# A nanobody on the helical face of acyl carrier protein

The binder covered a largely helical face of bacterial acyl carrier protein, where a patch of hydrophobic side chains lies among acidic ones. Each effect described here reflects how a computer model judged a predicted interface, so neither structures nor outcomes were measured.

Target sequence: MTTANVEQKVKNIIADQLGVGEDEIKITSSFIEDLGADSLDIVELVMAMEEEFEVEIPDEEAENIKTVQDAVNYITTHKK

Starting nanobody, numbered sequentially along the chain: QVQLVESGGGLVQAGGSLRLSCAASESISSFYPMGWFRQAPGPEREFVATIRISSGRTYYRNSVKGRFTISRDNAKNTVYLQMNNMKPEDTAVYYCAALRSYRLGRGFRYDYWGQGTQVTVSS

The two are predicted to dock like this:
């Protein structure tokens, strides 16, 4: 899966979980500050990404995932 | 047709412990996650803990992390919530919930819910 394909799928997940339009989501968007996620939303986003990409995101790694770019980077680095 | 039945609720003193059980009418291995939610007096039902049934991986609301433990016993088709060092703010009706499978577009909207069990923590 290419980085562009990962980015598109991450945006789809974010739009689904946070109820925002995909056109409102930029690679630089912060989940909390720009997209309105609370701490519970972040847990659910992590779980959704783990399922969709078949990766594990430990709590300490999840704390470093604050923007869409951070999520895409983590997934592309940790996908087999 | 799927039934989830909670038990183990009751009155406990602050600092005490309770163990909730959620018995399912079918094998829990057929669910993606099961979890616990609670409804306090006030506006909204809130997430407490969830467990991915296949792997045993757990997730917790920050305010209960270190105090509550979710676990499963596949042989008994039961999920548990061990609640330690309980506080008055833990007072709520606790609900067990299960999701058959995660699907993009449906998210984590749990399909099955129990009727709830009251937990009251007195000071």
């Amino acid at each position: 899966m290419t980085t562009a394909n990962v980015e598109q799928k991450v945006k789809n997940i974010i739009a689904d979980q946070l109820g925002v339009g995909e056109d409102e989501i930029k690679i630089t968007s912060s989940f909390i500050e720009d997209l309105g996620a609370d701490s519970l939303d972040i847990v659910e986003l992590v779980m959704a990404m783990e399922e969709e990409f078949e990766v594990e995101i430990p709590d300490e790694e999840a704390e470093n995932i604050k923007t869409v770019q951070d999520a895409v980077n983590y997934i592309t680095t940790h996908k087999k | 047709q799927v039934q989830l039945v909670e038990s183990g609720g009751g009155l406990v003193q602050a600092g005490g412990s309770l163990r909730l059980s959620c018995a399912a009418s079918e094998s829990i291995s057929s669910f993606y996650p099961m979890g616990w939610f609670r409804q306090a007096p006030g506006p909204e039902r809130e997430f407490v803990a969830t467990i991915r049934i296949s792997s045993g991986r757990t997730y917790y609301r920050n305010s209960v992390k270190g105090r509550f433990t979710i676990s499963r016993d596949n042989a008994k088709n039961t999920v548990y919530l061990q609640m330690n060092n309980m506080k008055p703010e833990d007072t709520a009706v606790y609900y067990c919930a299960a999701l058959r499978s995660y699907r993009l577009g449906r998210g984590f909207r749990y399909d099955y819910w129990g009727q709830g069990t009251q937990v009251t923590v007195s000071s």

In the starting model, the nanobody's framework residue Phe47 rested on target Leu40 and Val43. From CDR2, Arg52 and Arg57 paired with target Glu50, while Tyr59 lay against Val43 and Met47. CDR3 spread from target Asp16 and Gln17 to Ala48, Glu51 and Glu52. Each mutant was compared with the template, meaning the best design up to that point.

## The loops around target Met47

P33A, in CDR1, came out ahead in the prediction. Neither proline nor alanine touched the target consistently. Elsewhere, binder Tyr102 gained a hydrogen bond to target Glu52, and binder Gly105 lost its backbone bond to Asp16. Removing the proline may have let the loops settle differently, though the contacts offered no direct explanation. This mutant became the template.

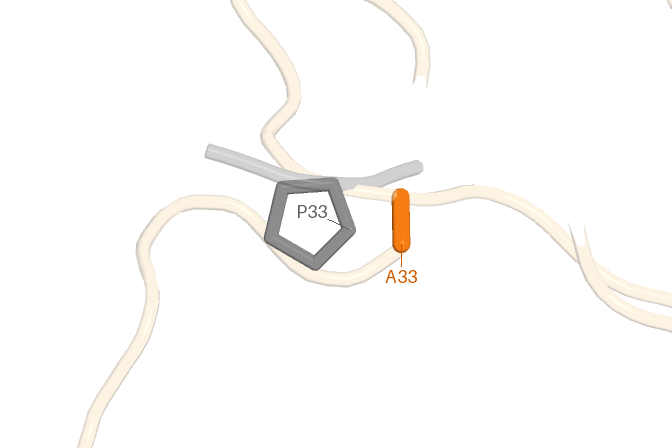
P33A, with no target residue near enough to draw; close-ups show the old side chain in gray, the new in orange and target residues in blue. Here and below, any dashes link polar atoms that lie close in one sampled model; only those that persist from model to model count as bonds in the text.

R52Y+Y110F was predicted to stabilize the complex, and both replacements were kept. In CDR2, Arg52 had formed a salt bridge with target Glu50 and a hydrogen bond to the Met47 backbone. Tyr52 instead lay against Met47 and hydrogen-bonded to Glu50. In CDR3, Tyr110 had made no lasting contact, whereas Phe110 nestled against target Leu40, Val43, Glu44 and Met47, with a backbone hydrogen bond to Glu44.

The binder also shifted, bringing its Ala33 onto target Met47 and taking its Phe47 off Leu40. Better cover of the hydrophobic patch was a plausible cause of the gain, but neither replacement could be credited alone.

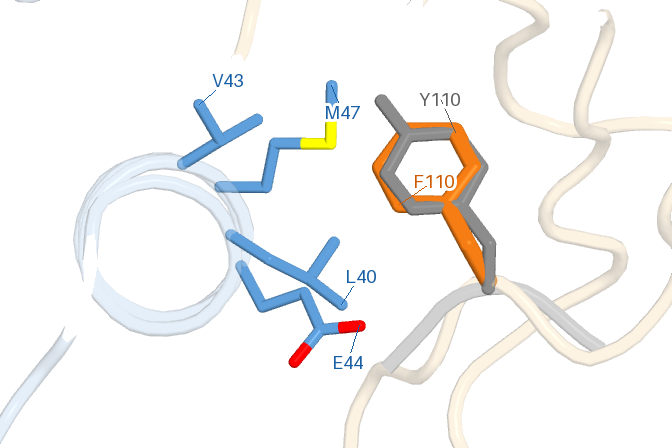
Y110F beside target Leu40, Val43, Glu44 and Met47, with the old binder superimposed on the new pose.

F108L+F110Y came out far behind in the prediction, and the model could not place the binder reliably. In the template, CDR3 residue Phe108 had lain across target Met47, Ala48 and Glu51, its backbone bonded to Gln17. Leucine offered less surface there, while Tyr110 put a hydroxyl back on the ring that now faced the hydrophobic patch. Either could have been responsible.

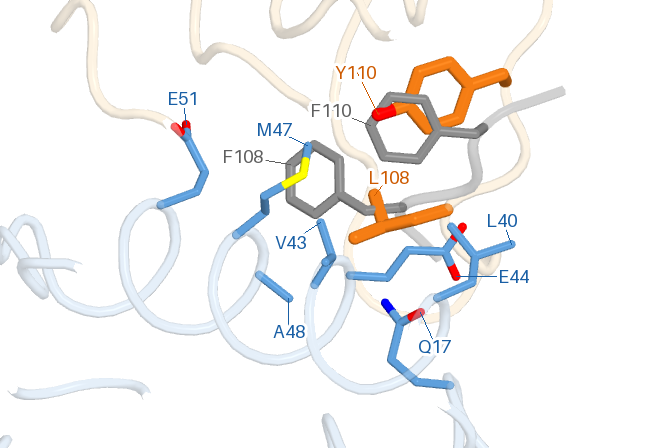
F108L+F110Y with target Gln17, Leu40, Val43, Glu44, Met47, Ala48 and Glu51.

I53M was predicted to destabilize the complex. This CDR2 position had no persistent target contact with either side chain, yet the salt bridge between binder Arg109 and target Glu44 disappeared. The effect seemed indirect, perhaps arising from how the branched isoleucine supported the loop.

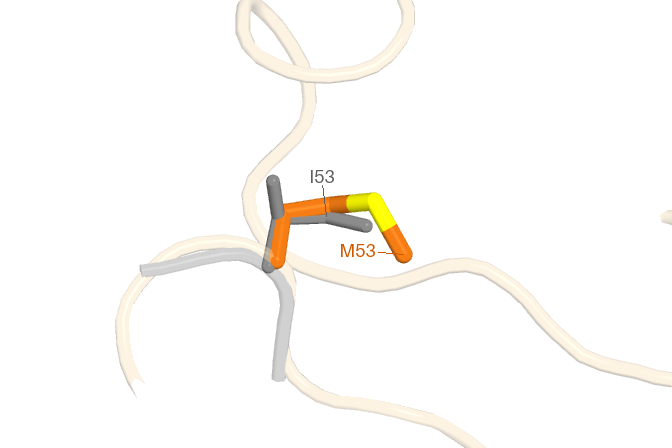
I53M, with no target residue close enough to be shown.

With A33L+Y52F, the prediction fell far behind and gave no dependable binding arrangement. Binder Ala33 and Tyr52 had both touched target Met47. Leucine may have crowded that spot, and phenylalanine lacked the hydroxyl with which tyrosine could bond to target Glu50. The pair did not separate these possibilities.

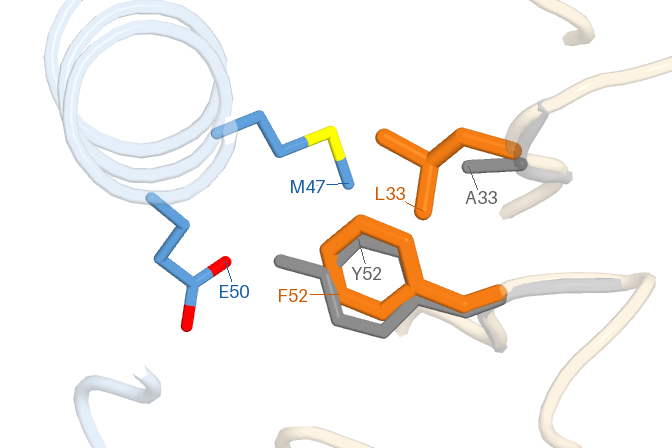
Y52F and A33L near target Met47 and Glu50, with the mutant overlaid on the template's pose.

## CDR3 along target Gln17 and Glu44

R109T was predicted to destabilize the complex severely. Binder Arg109 had hydrogen-bonded to the backbones of target Asp16 and Gln17, rested against Gln17 and formed a salt bridge with Glu44. Threonine only grazed Glu44. New contacts elsewhere, including a salt bridge from binder Lys65 to target Glu63, did not compensate. Arginine's reach and positive charge apparently suited this acidic edge in a way that a short, neutral side chain could not.

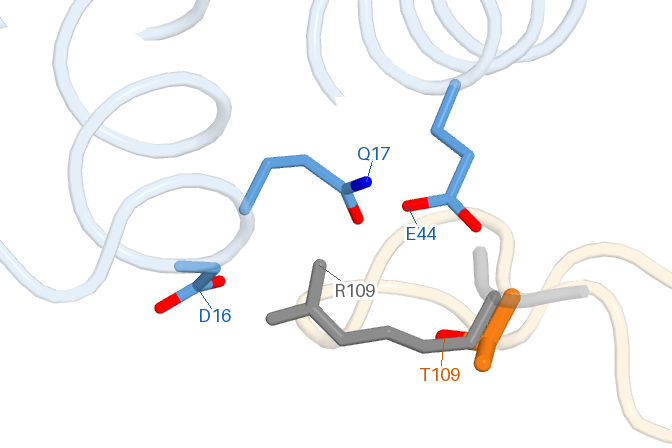
R109T with target Asp16, Gln17 and Glu44.

F110N also came out far behind, leaving the binder's position unresolved in the prediction. Asparagine replaced the ring that had covered target Leu40, Val43 and Met47 with a small polar amide. Since backbone hydrogen bonding to target Glu44 required no particular side chain, the likelier cause was the loss of hydrophobic packing.

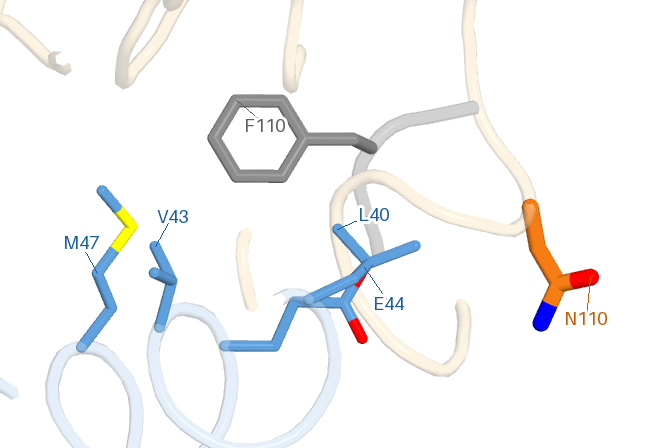
F110N at target Leu40, Val43, Glu44 and Met47, with the mutant placed on the template's pose.

## CDR2 beside the target loop, and the neighboring aromatics

Y59G came out ahead in the prediction and was carried forward in the new template. In CDR2, Tyr59 had leaned on target Val46, Ile57 and Pro58 and hydrogen-bonded to Glu50 and the Ile57 backbone. Glycine merely brushed target Asp59, and binder Asn62 lost its contact with Glu63. These losses did not explain the improvement. The ring may have imposed an awkward fit that glycine relieved.

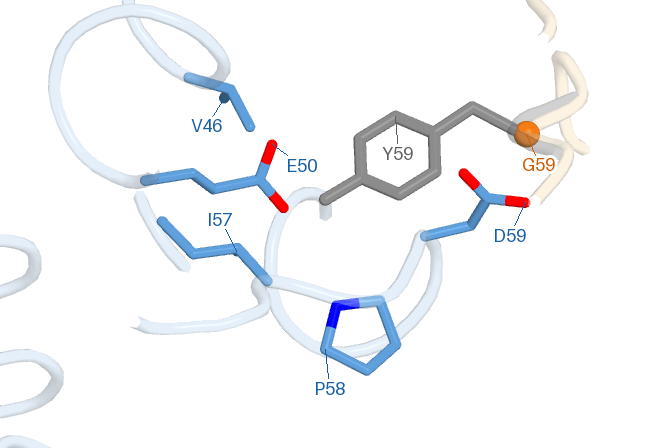
Y59G with target Val46, Glu50, Ile57, Pro58 and Asp59.

For Y52F+R109Y, the predicted destabilization was large, and no credible complex emerged. Binder Tyr52, which now packed against target Glu50 as well as Met47, lost its hydrogen-bonding hydroxyl. Binder position 109 lost the charge that had paired with target Glu44. The earlier R109T result suggested that removing the arginine could suffice, so the cost of Y52F remained unknown.

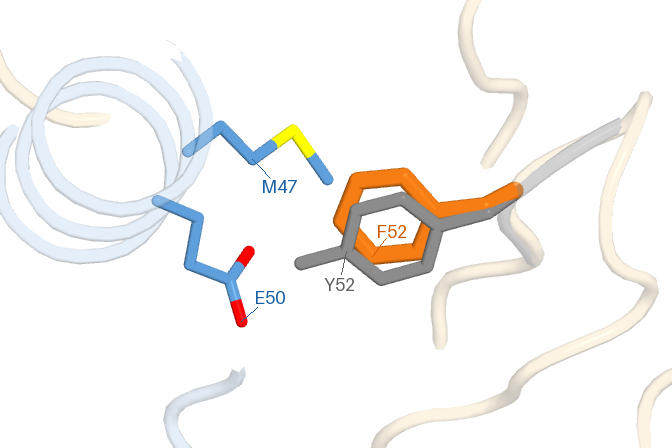
Y52F near target Met47 and Glu50, with the mutant superimposed on the template's pose.

F110N, repeated on the Gly59 template, again fell far behind in the prediction. The ring's packing against target Leu40, Val43, Glu44 and Met47 gave way to an uncertain pose. The change in CDR2 had evidently not relieved the need for a large nonpolar group at binder position 110.

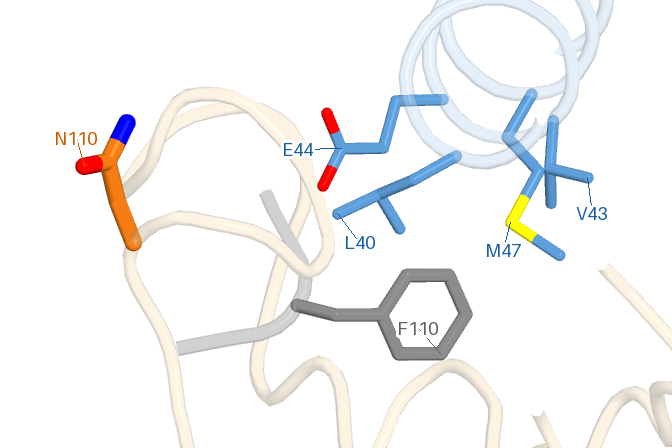
F110N against target Leu40, Val43, Glu44 and Met47, with the mutant overlaid on the Gly59 template's pose.

Y32R+R57L was predicted to destabilize the complex greatly, and the binder found no well-defined seat. In CDR1, Tyr32 had touched target Met47 and hydrogen-bonded to Glu51. In CDR2, Arg57 had paired with target Glu50, lain along Glu56 and bonded to the Ile57 backbone. Leucine could supply neither of those polar interactions, and arginine at 32 was perhaps a poor substitute for a ring beside methionine. Net charge was unchanged, suggesting that the placement of each side chain mattered.

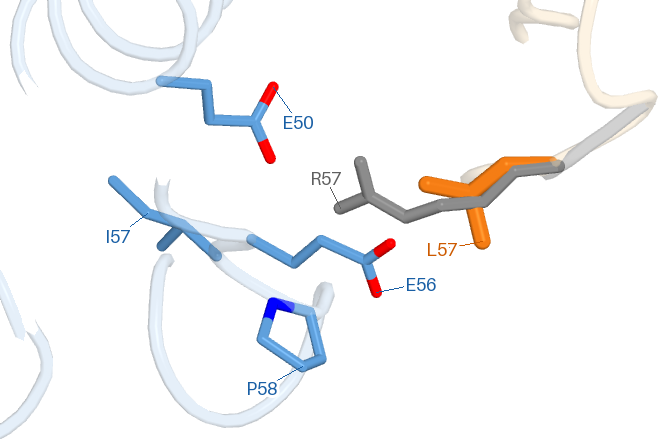
R57L with target Glu50, Glu56, Ile57 and Pro58, the mutant being laid onto the template's pose.

The prediction put Y52M+G107N far behind, without a trustworthy pose. Methionine at binder position 52 remained capable of hydrophobic contact with target Met47 but could not donate a hydrogen bond to Glu50. In CDR3, Gly107 had only skimmed target Gln17, so asparagine there might have added unwelcome bulk or restricted the loop. Their separate effects could not be read from this mutant.

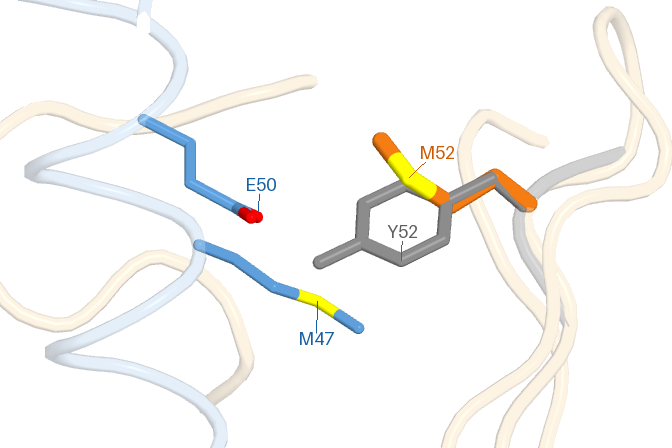
Y52M beside target Met47 and Glu50, with the mutant placed on the template's pose.

## The contacts flanking target Met47

F108G+F110R was predicted to be strongly destabilizing, and the model settled on no reliable arrangement. Both CDR3 rings that had flanked target Met47 were gone. Glycine left nothing to cover target Ala48, and arginine brought a charge to the site lined by Leu40 and Val43. Even on this acidic protein, added positive charge did not appear to make up for lost packing.

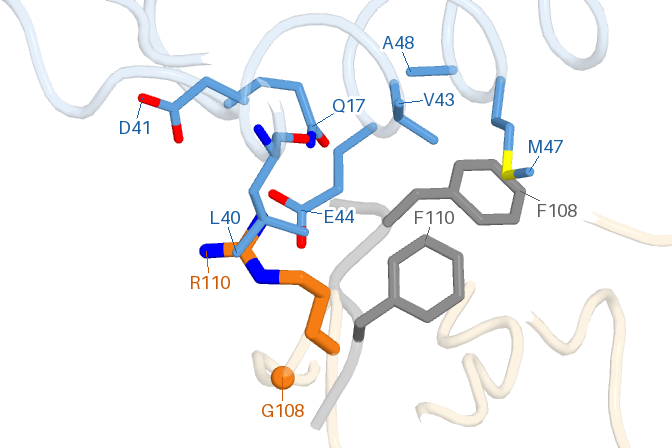
F110R and F108G with target Gln17, Leu40, Asp41, Val43, Glu44, Met47 and Ala48, the mutant being overlaid on the template's pose.

T58H+F108T came out far behind in the prediction. In CDR2, Thr58 had made glancing contact with target Asp59, and histidine made no consistent contact. Binder Thr108 kept the backbone hydrogen bond to target Gln17 but lost the ring's packing on Met47, Ala48 and Glu51. Binder Tyr32 also lost its hold on Met47 and Glu51. The contacts pointed toward the missing ring, although a contribution from His58 could not be excluded.

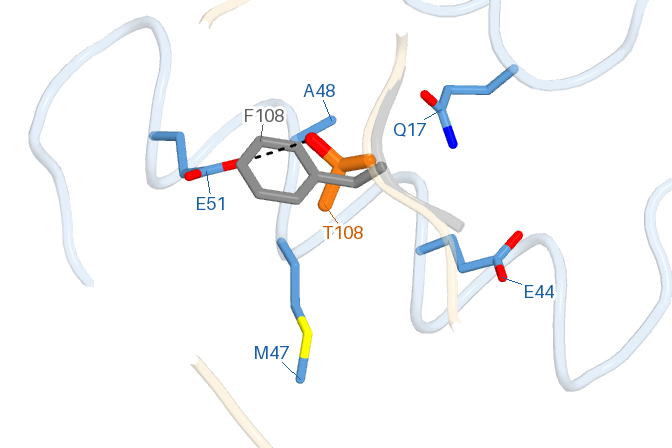
F108T with target Gln17, Glu44, Met47, Ala48 and Glu51.

A large destabilization was also predicted for F108Y+F110L. Binder Tyr108 retained the contacts with target Gln17, Ala48 and Glu51 but no longer reached Met47. Binder Leu110 stayed on target Leu40 and Glu44 while losing Val43 and Met47. Framework Phe37 picked up target Val43, but binder Tyr32 lost its hydrogen bond to Glu51. Both backbone bonds from positions 108 and 110 survived, which suggested that they were insufficient once these side chains left Met47.

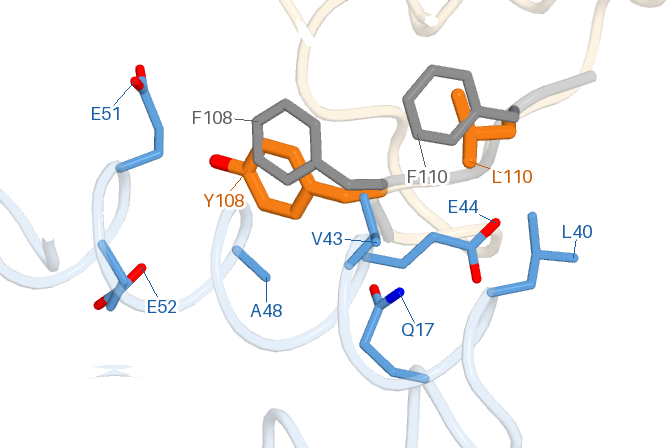
F108Y+F110L with target Gln17, Leu40, Val43, Glu44, Ala48, Glu51 and Glu52.

Y52M alone came out far behind in the prediction, with no convincing placement of the binder. This showed that the replacement was damaging in the model even without G107N. Binder Tyr52 had combined packing on target Met47 and Glu50 with a hydrogen bond to Glu50. Arginine and tyrosine could both engage that carboxylate, whereas methionine and phenylalanine could not, so a hydrogen-bond donor probably mattered here.

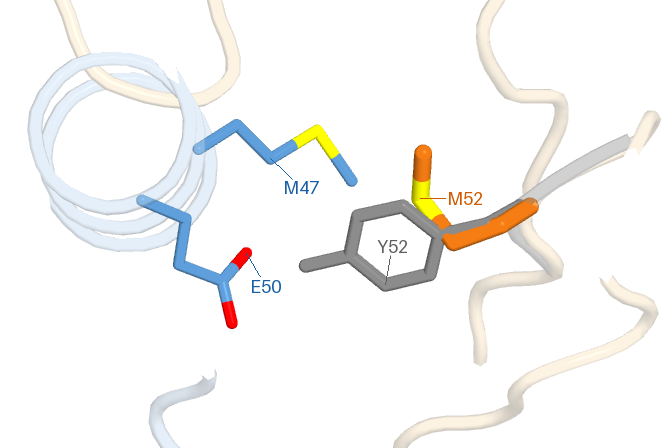
Y52M at target Met47 and Glu50, with the mutant superimposed on the template's pose.

## What the target wanted from a binder

The best design carried P33A+R52Y+Y59G+Y110F. It came out far ahead of the starting nanobody in the prediction, and its interface was modelled with confidence.

Final sequence: QVQLVESGGGLVQAGGSLRLSCAASESISSFYAMGWFRQAPGPEREFVATIYISSGRTGYRNSVKGRFTISRDNAKNTVYLQMNNMKPEDTAVYYCAALRSYRLGRGFRFDYWGQGTQVTVSS

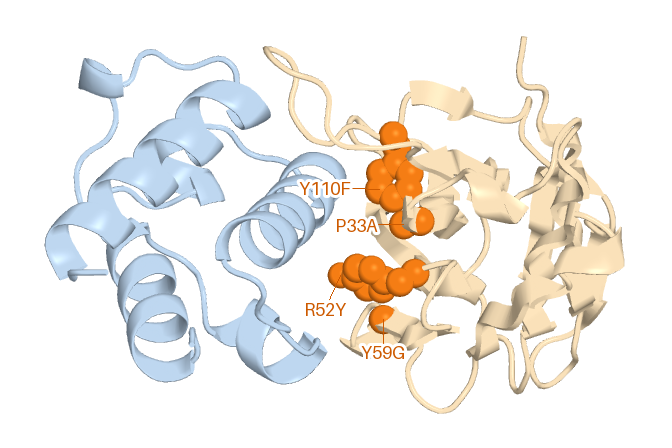
The whole final complex, with the target in pale blue, the binder in pale orange and side chains that differ from the start as orange spheres.

The predictions favored close cover of the target's hydrophobic patch. Binder Tyr32, Ala33, Thr50, Tyr52, Phe108 and Phe110 gathered around target Met47, while Phe110 and framework Phe37, Phe47 and Trp113 between them covered Leu40 and Val43. Phenylalanine was preferred at both 108 and 110, although 108 was only ever changed alongside another position.

Around that patch, the predictions favored side chains able to bond to the acidic rim. Single replacements supported a long, positive residue at binder position 109, facing target Glu44 and the Asp16 and Gln17 backbones, and a hydrogen-bonding ring at 52, facing Glu50. Binder Arg57 at target Glu50 and Tyr32 at Glu51 fitted the same pattern, but were tested only together. Alanine at 33, isoleucine at 53 and glycine at 59 were preferred for reasons the contacts left unclear.

The changes to avoid, according to the predictions, were putting a small polar residue at binder position 110, removing the donor at 52 or the arginine at 109, and withdrawing the CDR3 rings from target Met47.